Designing a small helical binder for a DUF1931 protein

The chemical problem at this site is how to cover a greasy patch that has charges around its rim. The target, a DUF1931 domain-containing protein from Massilia sp. KIM, presents leucine, isoleucine and phenylalanine side chains on a mostly helical surface, with lysine, arginine and aspartate close by. A binder has to displace water from the nonpolar part while leaving the polar groups with partners or access to solvent.

The target sequence is: MAVMNIPKFERFFRAAASLDIDKEDLRRYDEFVNREIADLLVRGQATAKANDRDVIEPHDLPITKGLQESIHAFRALDEDIALQDVLDQLTRLPVLDMEYSDETRARLPEIAGGLSVALARSFKIVDPDLKNPMSRDWDKAFKLFDLLL

The starting design, a 66-residue minibinder, is: DEEEEEEDLVELLRALAELAILLFGDGEEDAIVEAILERYEEIKEEYRGFSREEVERLLRRIAREI

Computed backbone of the complex, before any changes:
Amino acid sequence: MAVMNIPKFERFFRAAASLDIDKEDLRRYDEFVNREIADLLVRGQATAKANDRDVIEPHDLPITKGLQESIHAFRALDEDIALQDVLDQLTRLPVLDMEYSDETRARLPEIAGGLSVALARSFKIVDPDLKNPMSRDWDKAFKLFDLLL
Amino acid sequence: DEEEEEEDLVELLRALAELAILLFGDGEEDAIVEAILERYEEIKEEYRGFSREEVERLLRRIAREI
């Protein structure tokens, strides 16, 4: 497993939602990002197949309006942090029956970044006073995303 | 303890409604209800026996408060 850049991770969550996320939370974060990315790619495969293509393109991914806005927010937050480089290494491509275009692969880190903004904000949706998410708080966030997406 | 279960459901639905606005970008009442109830049959175990109609009623009340 690649070593995650803890300082960039911590700076991101402080900037996004005033959260103090620590080293012990990296496992939960890794699980979240890759779970959501895998789901998007599985759905993108279905879209590509429905259009008689054998390569997943960026327009096959079901990026909602709100997620696109979160991606924009991530780009602005990340100008001084460069978490996108860490996310490029963290994001794992699921084994599918179909290839990914180079452009699709290139967009995954910023999509993961947008999902990370949404995750960070979801902690404050559940508890506006939360500063240090514990296992219970991560469980609640996972449940909400699972029920909605 | 039906009243206690309803309070827990309202808490869940409020969080879901706010997250739906964030993820789908639409704060209109019907959009929130549609986003959450689209998957009702898939996840109805989480609603602890509340019917689709009961969940929708609570959701519309919550959405008006947000």

The binder's first helix lies across target L144, F145, L147 and L148 and reaches A118, R121 and I125, while its second helix makes polar contacts near K143 and D146. Each mutant is made from the best design so far, the incumbent, and compared with it. All the structures and binding effects here are computed, not measured, and may be mistaken.

We begin with L22H, at a binder leucine that rests against target A118 and R121. Predicted affinity is much lower. The histidine touches the same two residues, and binder L19 picks up target S122, so the trouble is probably chemical: a polar ring is costly to strip of water and makes a poor partner for an alanine methyl and an arginine's carbon stem.

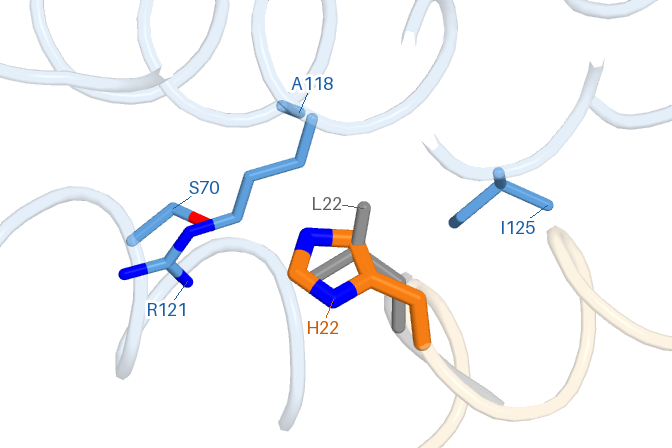
L22H near target A118 and R121, with the old side chain gray, the new one orange and the target's residues blue. Each close-up shows one of several predicted models, with close polar atoms joined by dashes; a bond that most other predictions lack is treated as absent in the text.

E18I replaces a binder glutamate that leans on target I125. This is predicted to weaken binding. Isoleucine still meets I125, and the contacts do not explain the loss. Glutamate may suit an edge position, offering its methylenes to the target while its carboxylate stays in water.

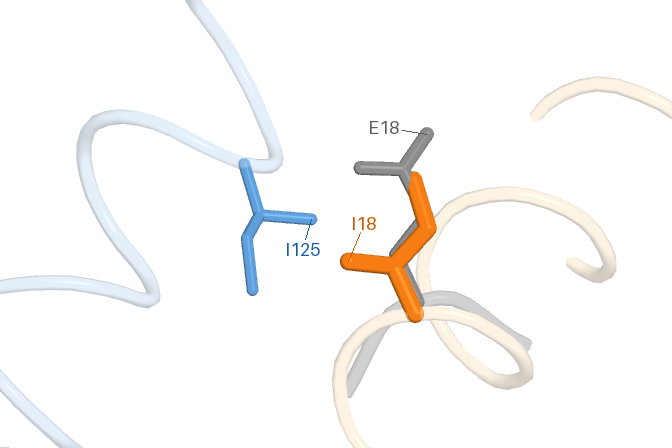
E18I beside target I125.

L16D alters the binder leucine that lies among target L144, L147 and L148. The predicted loss is large, and the mutant cannot be placed reliably on the target. Burying a carboxylate among three leucines would mean giving up its water with no charged partner in return, which is the likely cause.

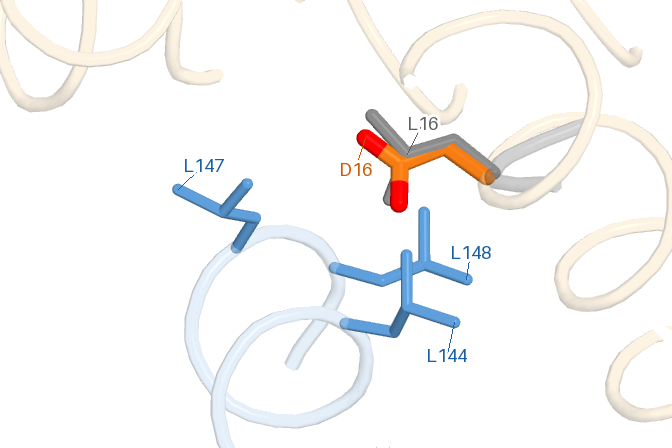
L16D laid onto the incumbent's pose, with target L144, L147 and L148.

The next mutant combines L12Y, L19N and F24V. Binder L12 only grazes target K143, L144 and L147, whereas L19 sits against L144, F145 and L148, and F24 against T64 and L148. It is expected to be a much weaker binder, and no dependable binding arrangement emerges. An amide in the nonpolar surroundings of position 19 is a natural suspect, but the three effects cannot be separated.

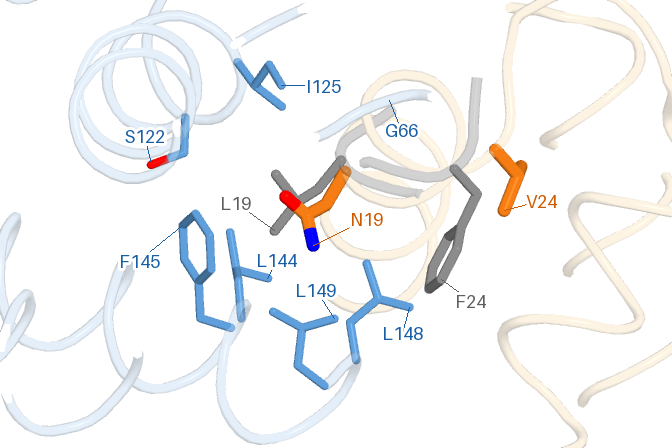
L19N and F24V laid onto the incumbent's pose, near target L144, F145, L148 and L149.

F24Q changes just the binder phenylalanine that covers target T64 and L148. It is predicted to be harmful. Glutamine hydrogen-bonds to the backbone of target L148, its own backbone bonds to that of G66, and binder L22 gains a contact with target I125. Apparently these do not repay the lost ring packing, perhaps because the new hydrogen bonds merely replace ones made with water.

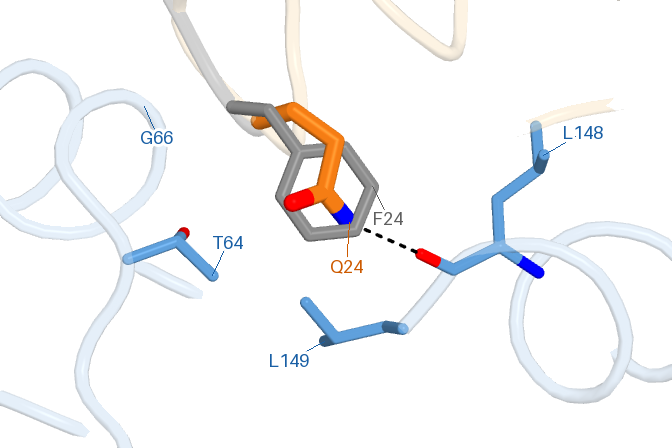
F24Q with target T64, G66, L148 and L149.

A15S, L16F and L19I together rework the middle of the first helix, where all three original residues touch target L144, with L16 also reaching L147 and L148, and L19 reaching F145 and L148. Predicted affinity is far lower. S15 only brushes target I125 and V126, F16 loses L148, and I19 trades F145 for S122 and I125. Target L148 also loses binder A20 and gains R39. Positions 16 and 19 are still hydrophobic, so shape probably matters here too, though no single mutation can be blamed.

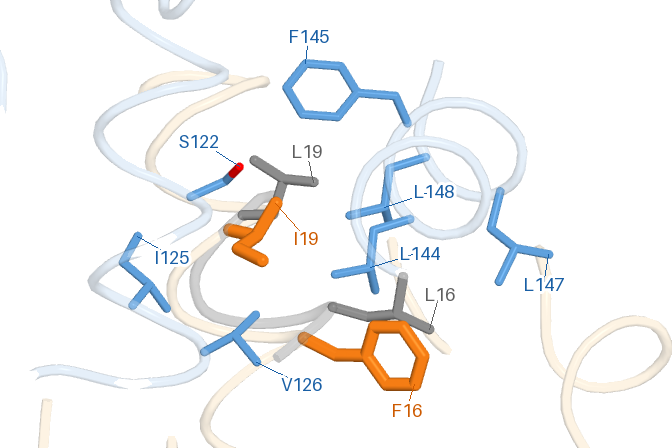
L19I and L16F among target S122, I125, L144, F145, L147 and L148.

L22Q, L23S and F24I alter the end of that helix. Binder L22 meets target A118 and R121, and F24 meets T64 and L148. Between them, L23 nestles against F145 and L149 while its backbone hydrogen-bonds to T64, G66 and L67. The combination is predicted to weaken binding severely, leaving the binder's position uncertain. Two adjacent leucines turn polar as the aromatic ring goes, which plausibly removes too much nonpolar surface.

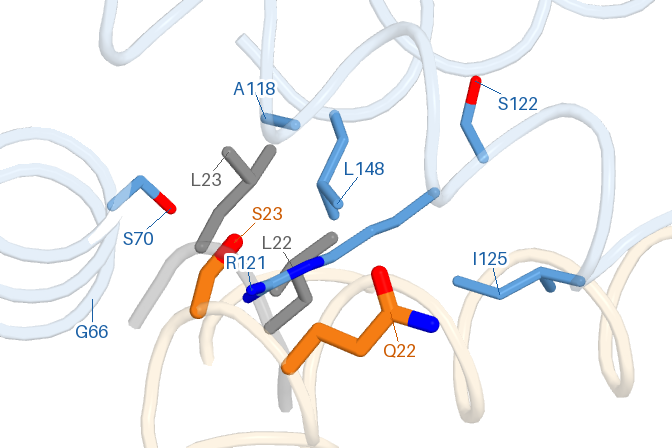
L23S and L22Q laid onto the incumbent's pose, near target G66, A118, R121 and L148.

Next come L16V, L22M and F24S, at the binder residues facing the target's three leucines, A118 and R121, and T64 and L148, respectively. The result is a predicted loss. Methionine keeps both partners, but valine falls short of target L148, and serine only skims T64, K65 and G66. Binder L23 also loses target F145, and R39 its bond to the L147 backbone. The two shortened side chains seem the likeliest cause.

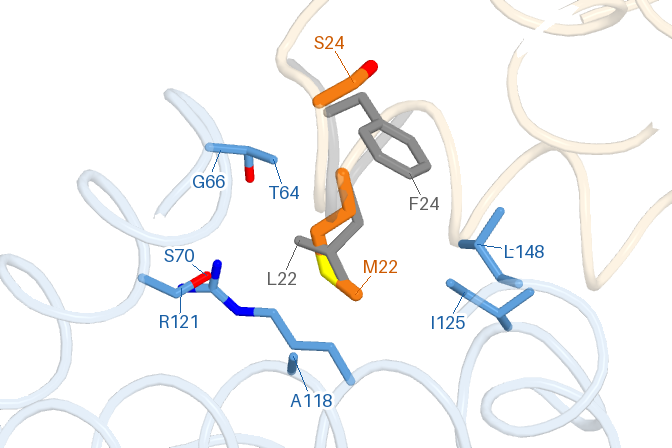
L22M and F24S with target T64, G66, A118, R121 and L148.

L22R returns to the leucine beside target A118 and R121. This mutant is expected to bind much more weakly. Binder L19 again gains target S122, but the new arginine puts a positive charge close to target R121, and repulsion probably adds to the cost of losing the leucine.

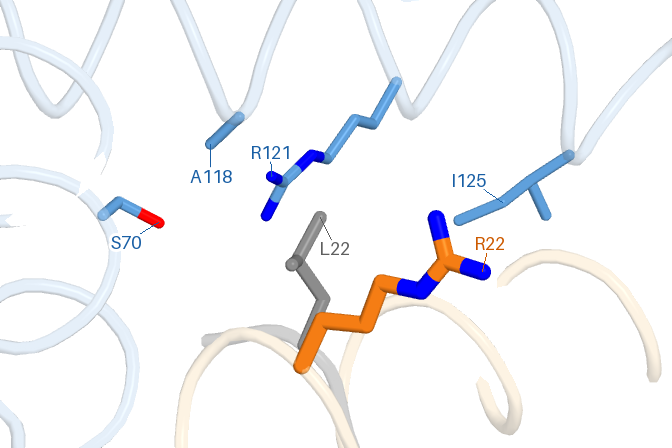
L22R near target A118 and R121.

L22F puts a phenyl ring in place of that same leucine, against target A118 and R121. It is predicted to be harmless, with no clear gain, so the starting design remains the incumbent. Both contacts survive, and binder L19 reaches target S122. Read alongside histidine and arginine, this suggests that position 22 has room for a ring but prefers a nonpolar side chain.

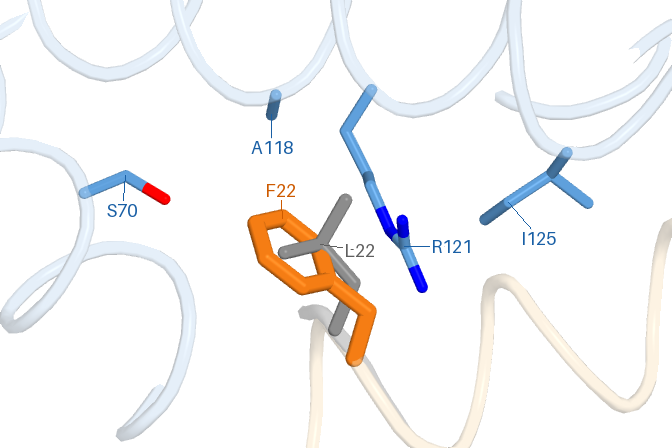
L22F near target A118 and R121.

A20Y enlarges a binder alanine whose only partner is target L148. Predicted affinity is higher, and this mutant becomes the incumbent. Tyrosine has the same single partner, but its ring presumably covers more of the leucine than a methyl can, while its hydroxyl may stay in solvent.

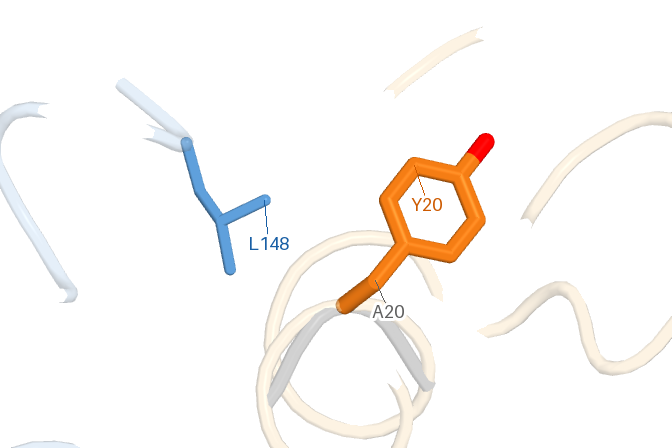
A20Y against target L148.

With Y20 in place, the next mutant adds L16D, L19V and F24V. Binder L16 and L19 grip the target's L144 to L148 stretch, and F24 now lies against T64 and L149. The predicted loss is large, and the model offers no trustworthy placement. L16D did as much alone in the starting design, so it may be sufficient, and we learn little about the valines.

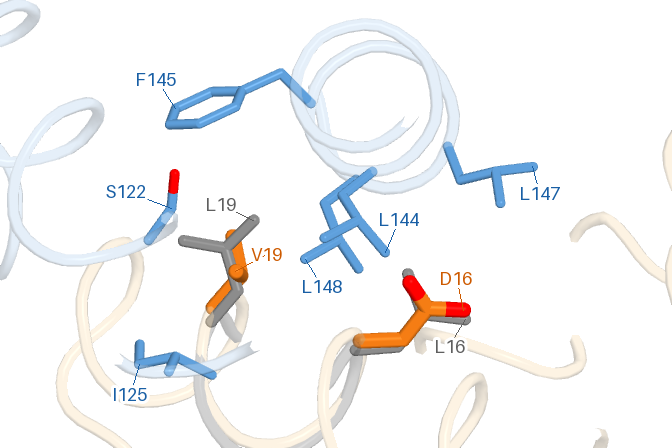
L19V and L16D laid onto the incumbent's pose, with target L144, F145, L147 and L148.

E18D, L23Y and G25A follow. Binder E18 touches target I125, the L23 side chain meets F145, L148 and L149, and G25, in the loop beyond, just grazes K65 and G66. Predicted affinity is essentially unchanged, and the mutations are not kept. D18 retains I125, and A25 settles against K65. Y23 preserves the backbone hydrogen bonds and L149 but exchanges F145 and L148 for T64 and L67. Target L148 gains binder F24 and loses L16. Each mutation may be tolerated, or gains and losses may cancel.

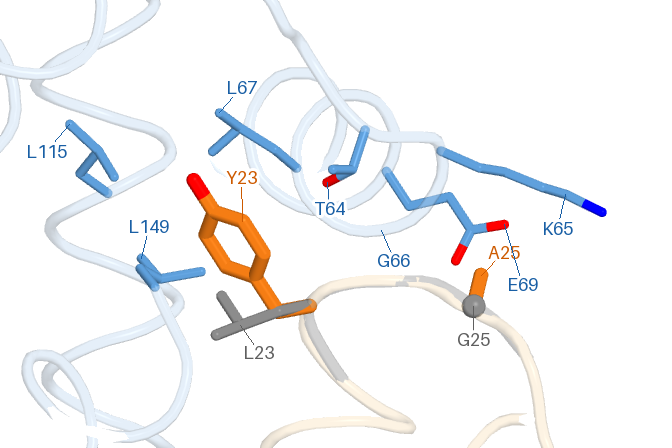
L23Y and G25A with target T64, K65, G66, L67 and L149.

Another mutant carries L12I, Y20W and E46D. Binder L12 lightly touches target L144, Y20 covers L148, and E46 forms a salt bridge with K143. Together they are predicted to be harmful. Tryptophan hardly reaches L148, I12 and D46 make no lasting contact, and binder A15 loses target L144. New contacts from binder L22 to target I125 and from R39 to L148 evidently fall short. Poor seating of the larger ring and the shorter reach of aspartate could both contribute.

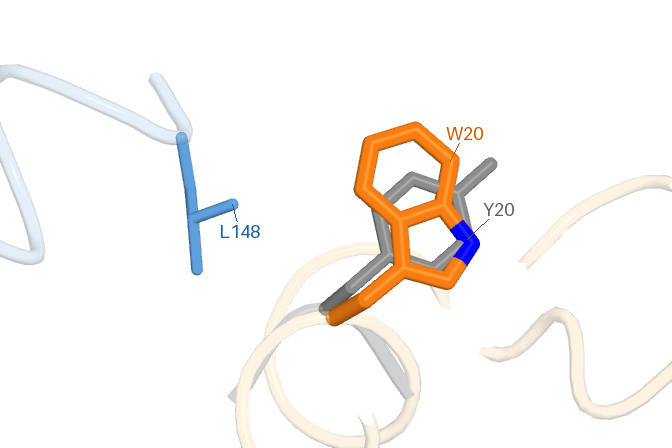
Y20W beside target L148.

A15S is now tried alone, at the alanine next to target L144. It is predicted to leave binding about the same, and the incumbent stays. Serine keeps the L144 contact, probably because it is small enough for the same space. That makes it a less likely culprit in the earlier mutant with L16F and L19I.

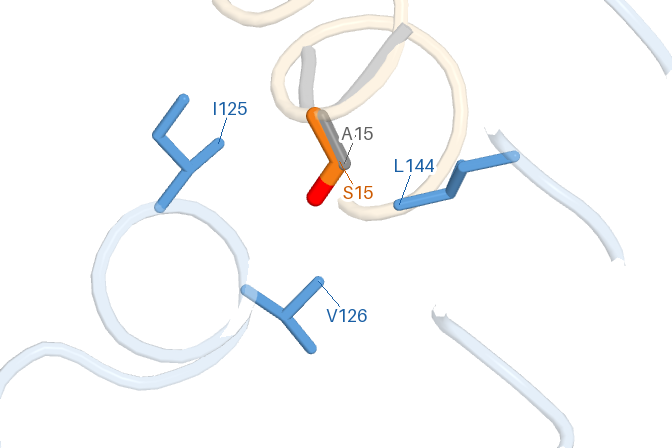
A15S with target I125, V126 and L144.

A15S then appears with E38S and E65Q. Binder A15 touches target L144, while E38 in the second helix and E65 in the third have no stable target contact. The set is predicted to strengthen binding, and all three mutations join Y20 in the new incumbent. S15 keeps L144, S38 and Q65 make no persistent contact, and binder L12 now meets target K143. Since A15S alone was neutral, the gain seems to need one or both of the other mutations. Removing negative charges from a very acidic binder might help, but the contacts do not settle it.

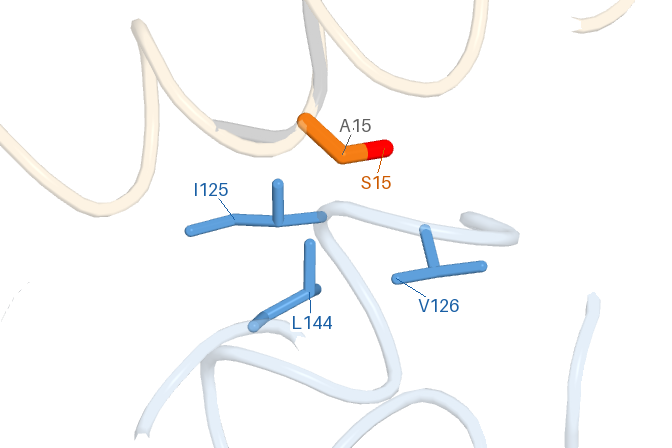
A15S, from the mutant that also carries E38S and E65Q, with target I125, V126 and L144.

L12H, L19H and E46K alter the two binder residues that engage target K143, L12 by packing and E46 by a salt bridge, along with the leucine against S122, L144, F145 and L148. This is expected to be a far weaker binder, and its position on the target is unresolved. A polar ring in the hydrophobic center and a lysine facing a lysine are both plausible causes.

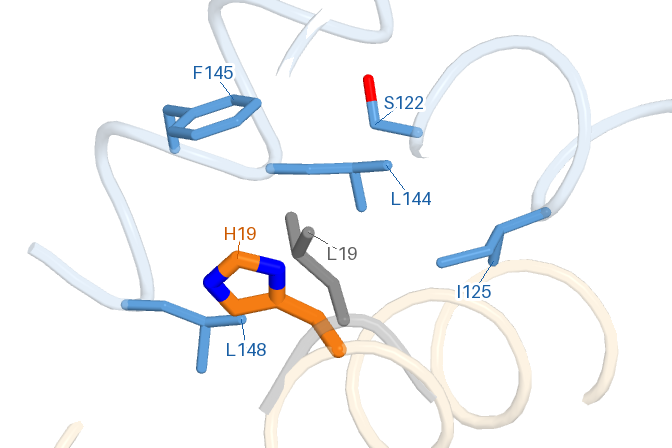
L19H laid onto the incumbent's pose, with target S122, I125, L144, F145 and L148.

E41D shortens a second-helix glutamate that has no regular contact with the target. Predicted affinity is lower, so the incumbent stands. Aspartate makes no steady contact either, but binder R39 loses its hydrogen bond to the backbone of target D146. Aspartate favors helices less than glutamate does, so it may unsettle the helix that positions R39.

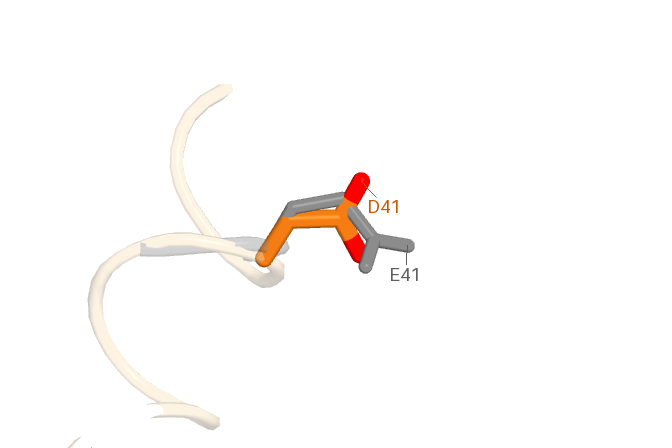
E41D, with no target residue close enough to be drawn.

The best design overall carries A15S, A20Y, E38S and E65Q. It is expected to be a much stronger binder than the start, and its interface is modelled with confidence.

Its sequence is: DEEEEEEDLVELLRSLAELYILLFGDGEEDAIVEAILSRYEEIKEEYRGFSREEVERLLRRIARQI

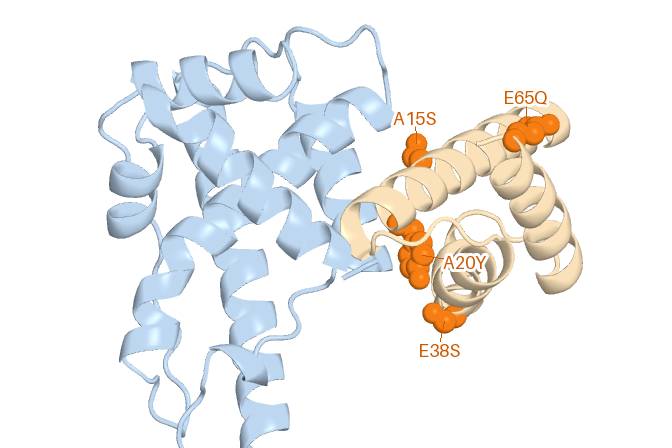
The final complex, with the target pale blue, the binder pale orange and the side chains that differ from the start as orange spheres.

The predictions favor a continuous nonpolar face on the binder's first helix. Leucines at 16 and 19 cover the target's L144 to L148 stretch, with tyrosine at 20 preferred to alanine over L148 and a small residue at 15 beside L144. Position 22 wants leucine or phenylalanine against target A118 and R121. Binder L23 and F24 cover target T64 and L149, with the backbone at 23 bonding to T64, G66 and L67. Around the rim, the favored design keeps binder E18 beside target I125, R14 bonded to the I125 and V126 backbone, R39 to the D146 and L147 backbone, and E46 paired with K143.

The predictions argue against a charge at 16, histidine or arginine at 22, glutamine for the ring at 24, isoleucine at 18 and aspartate at 41, even though that position does not touch the target. Replacing L19 or shortening E46 also looks risky, although both were tried only alongside other mutations.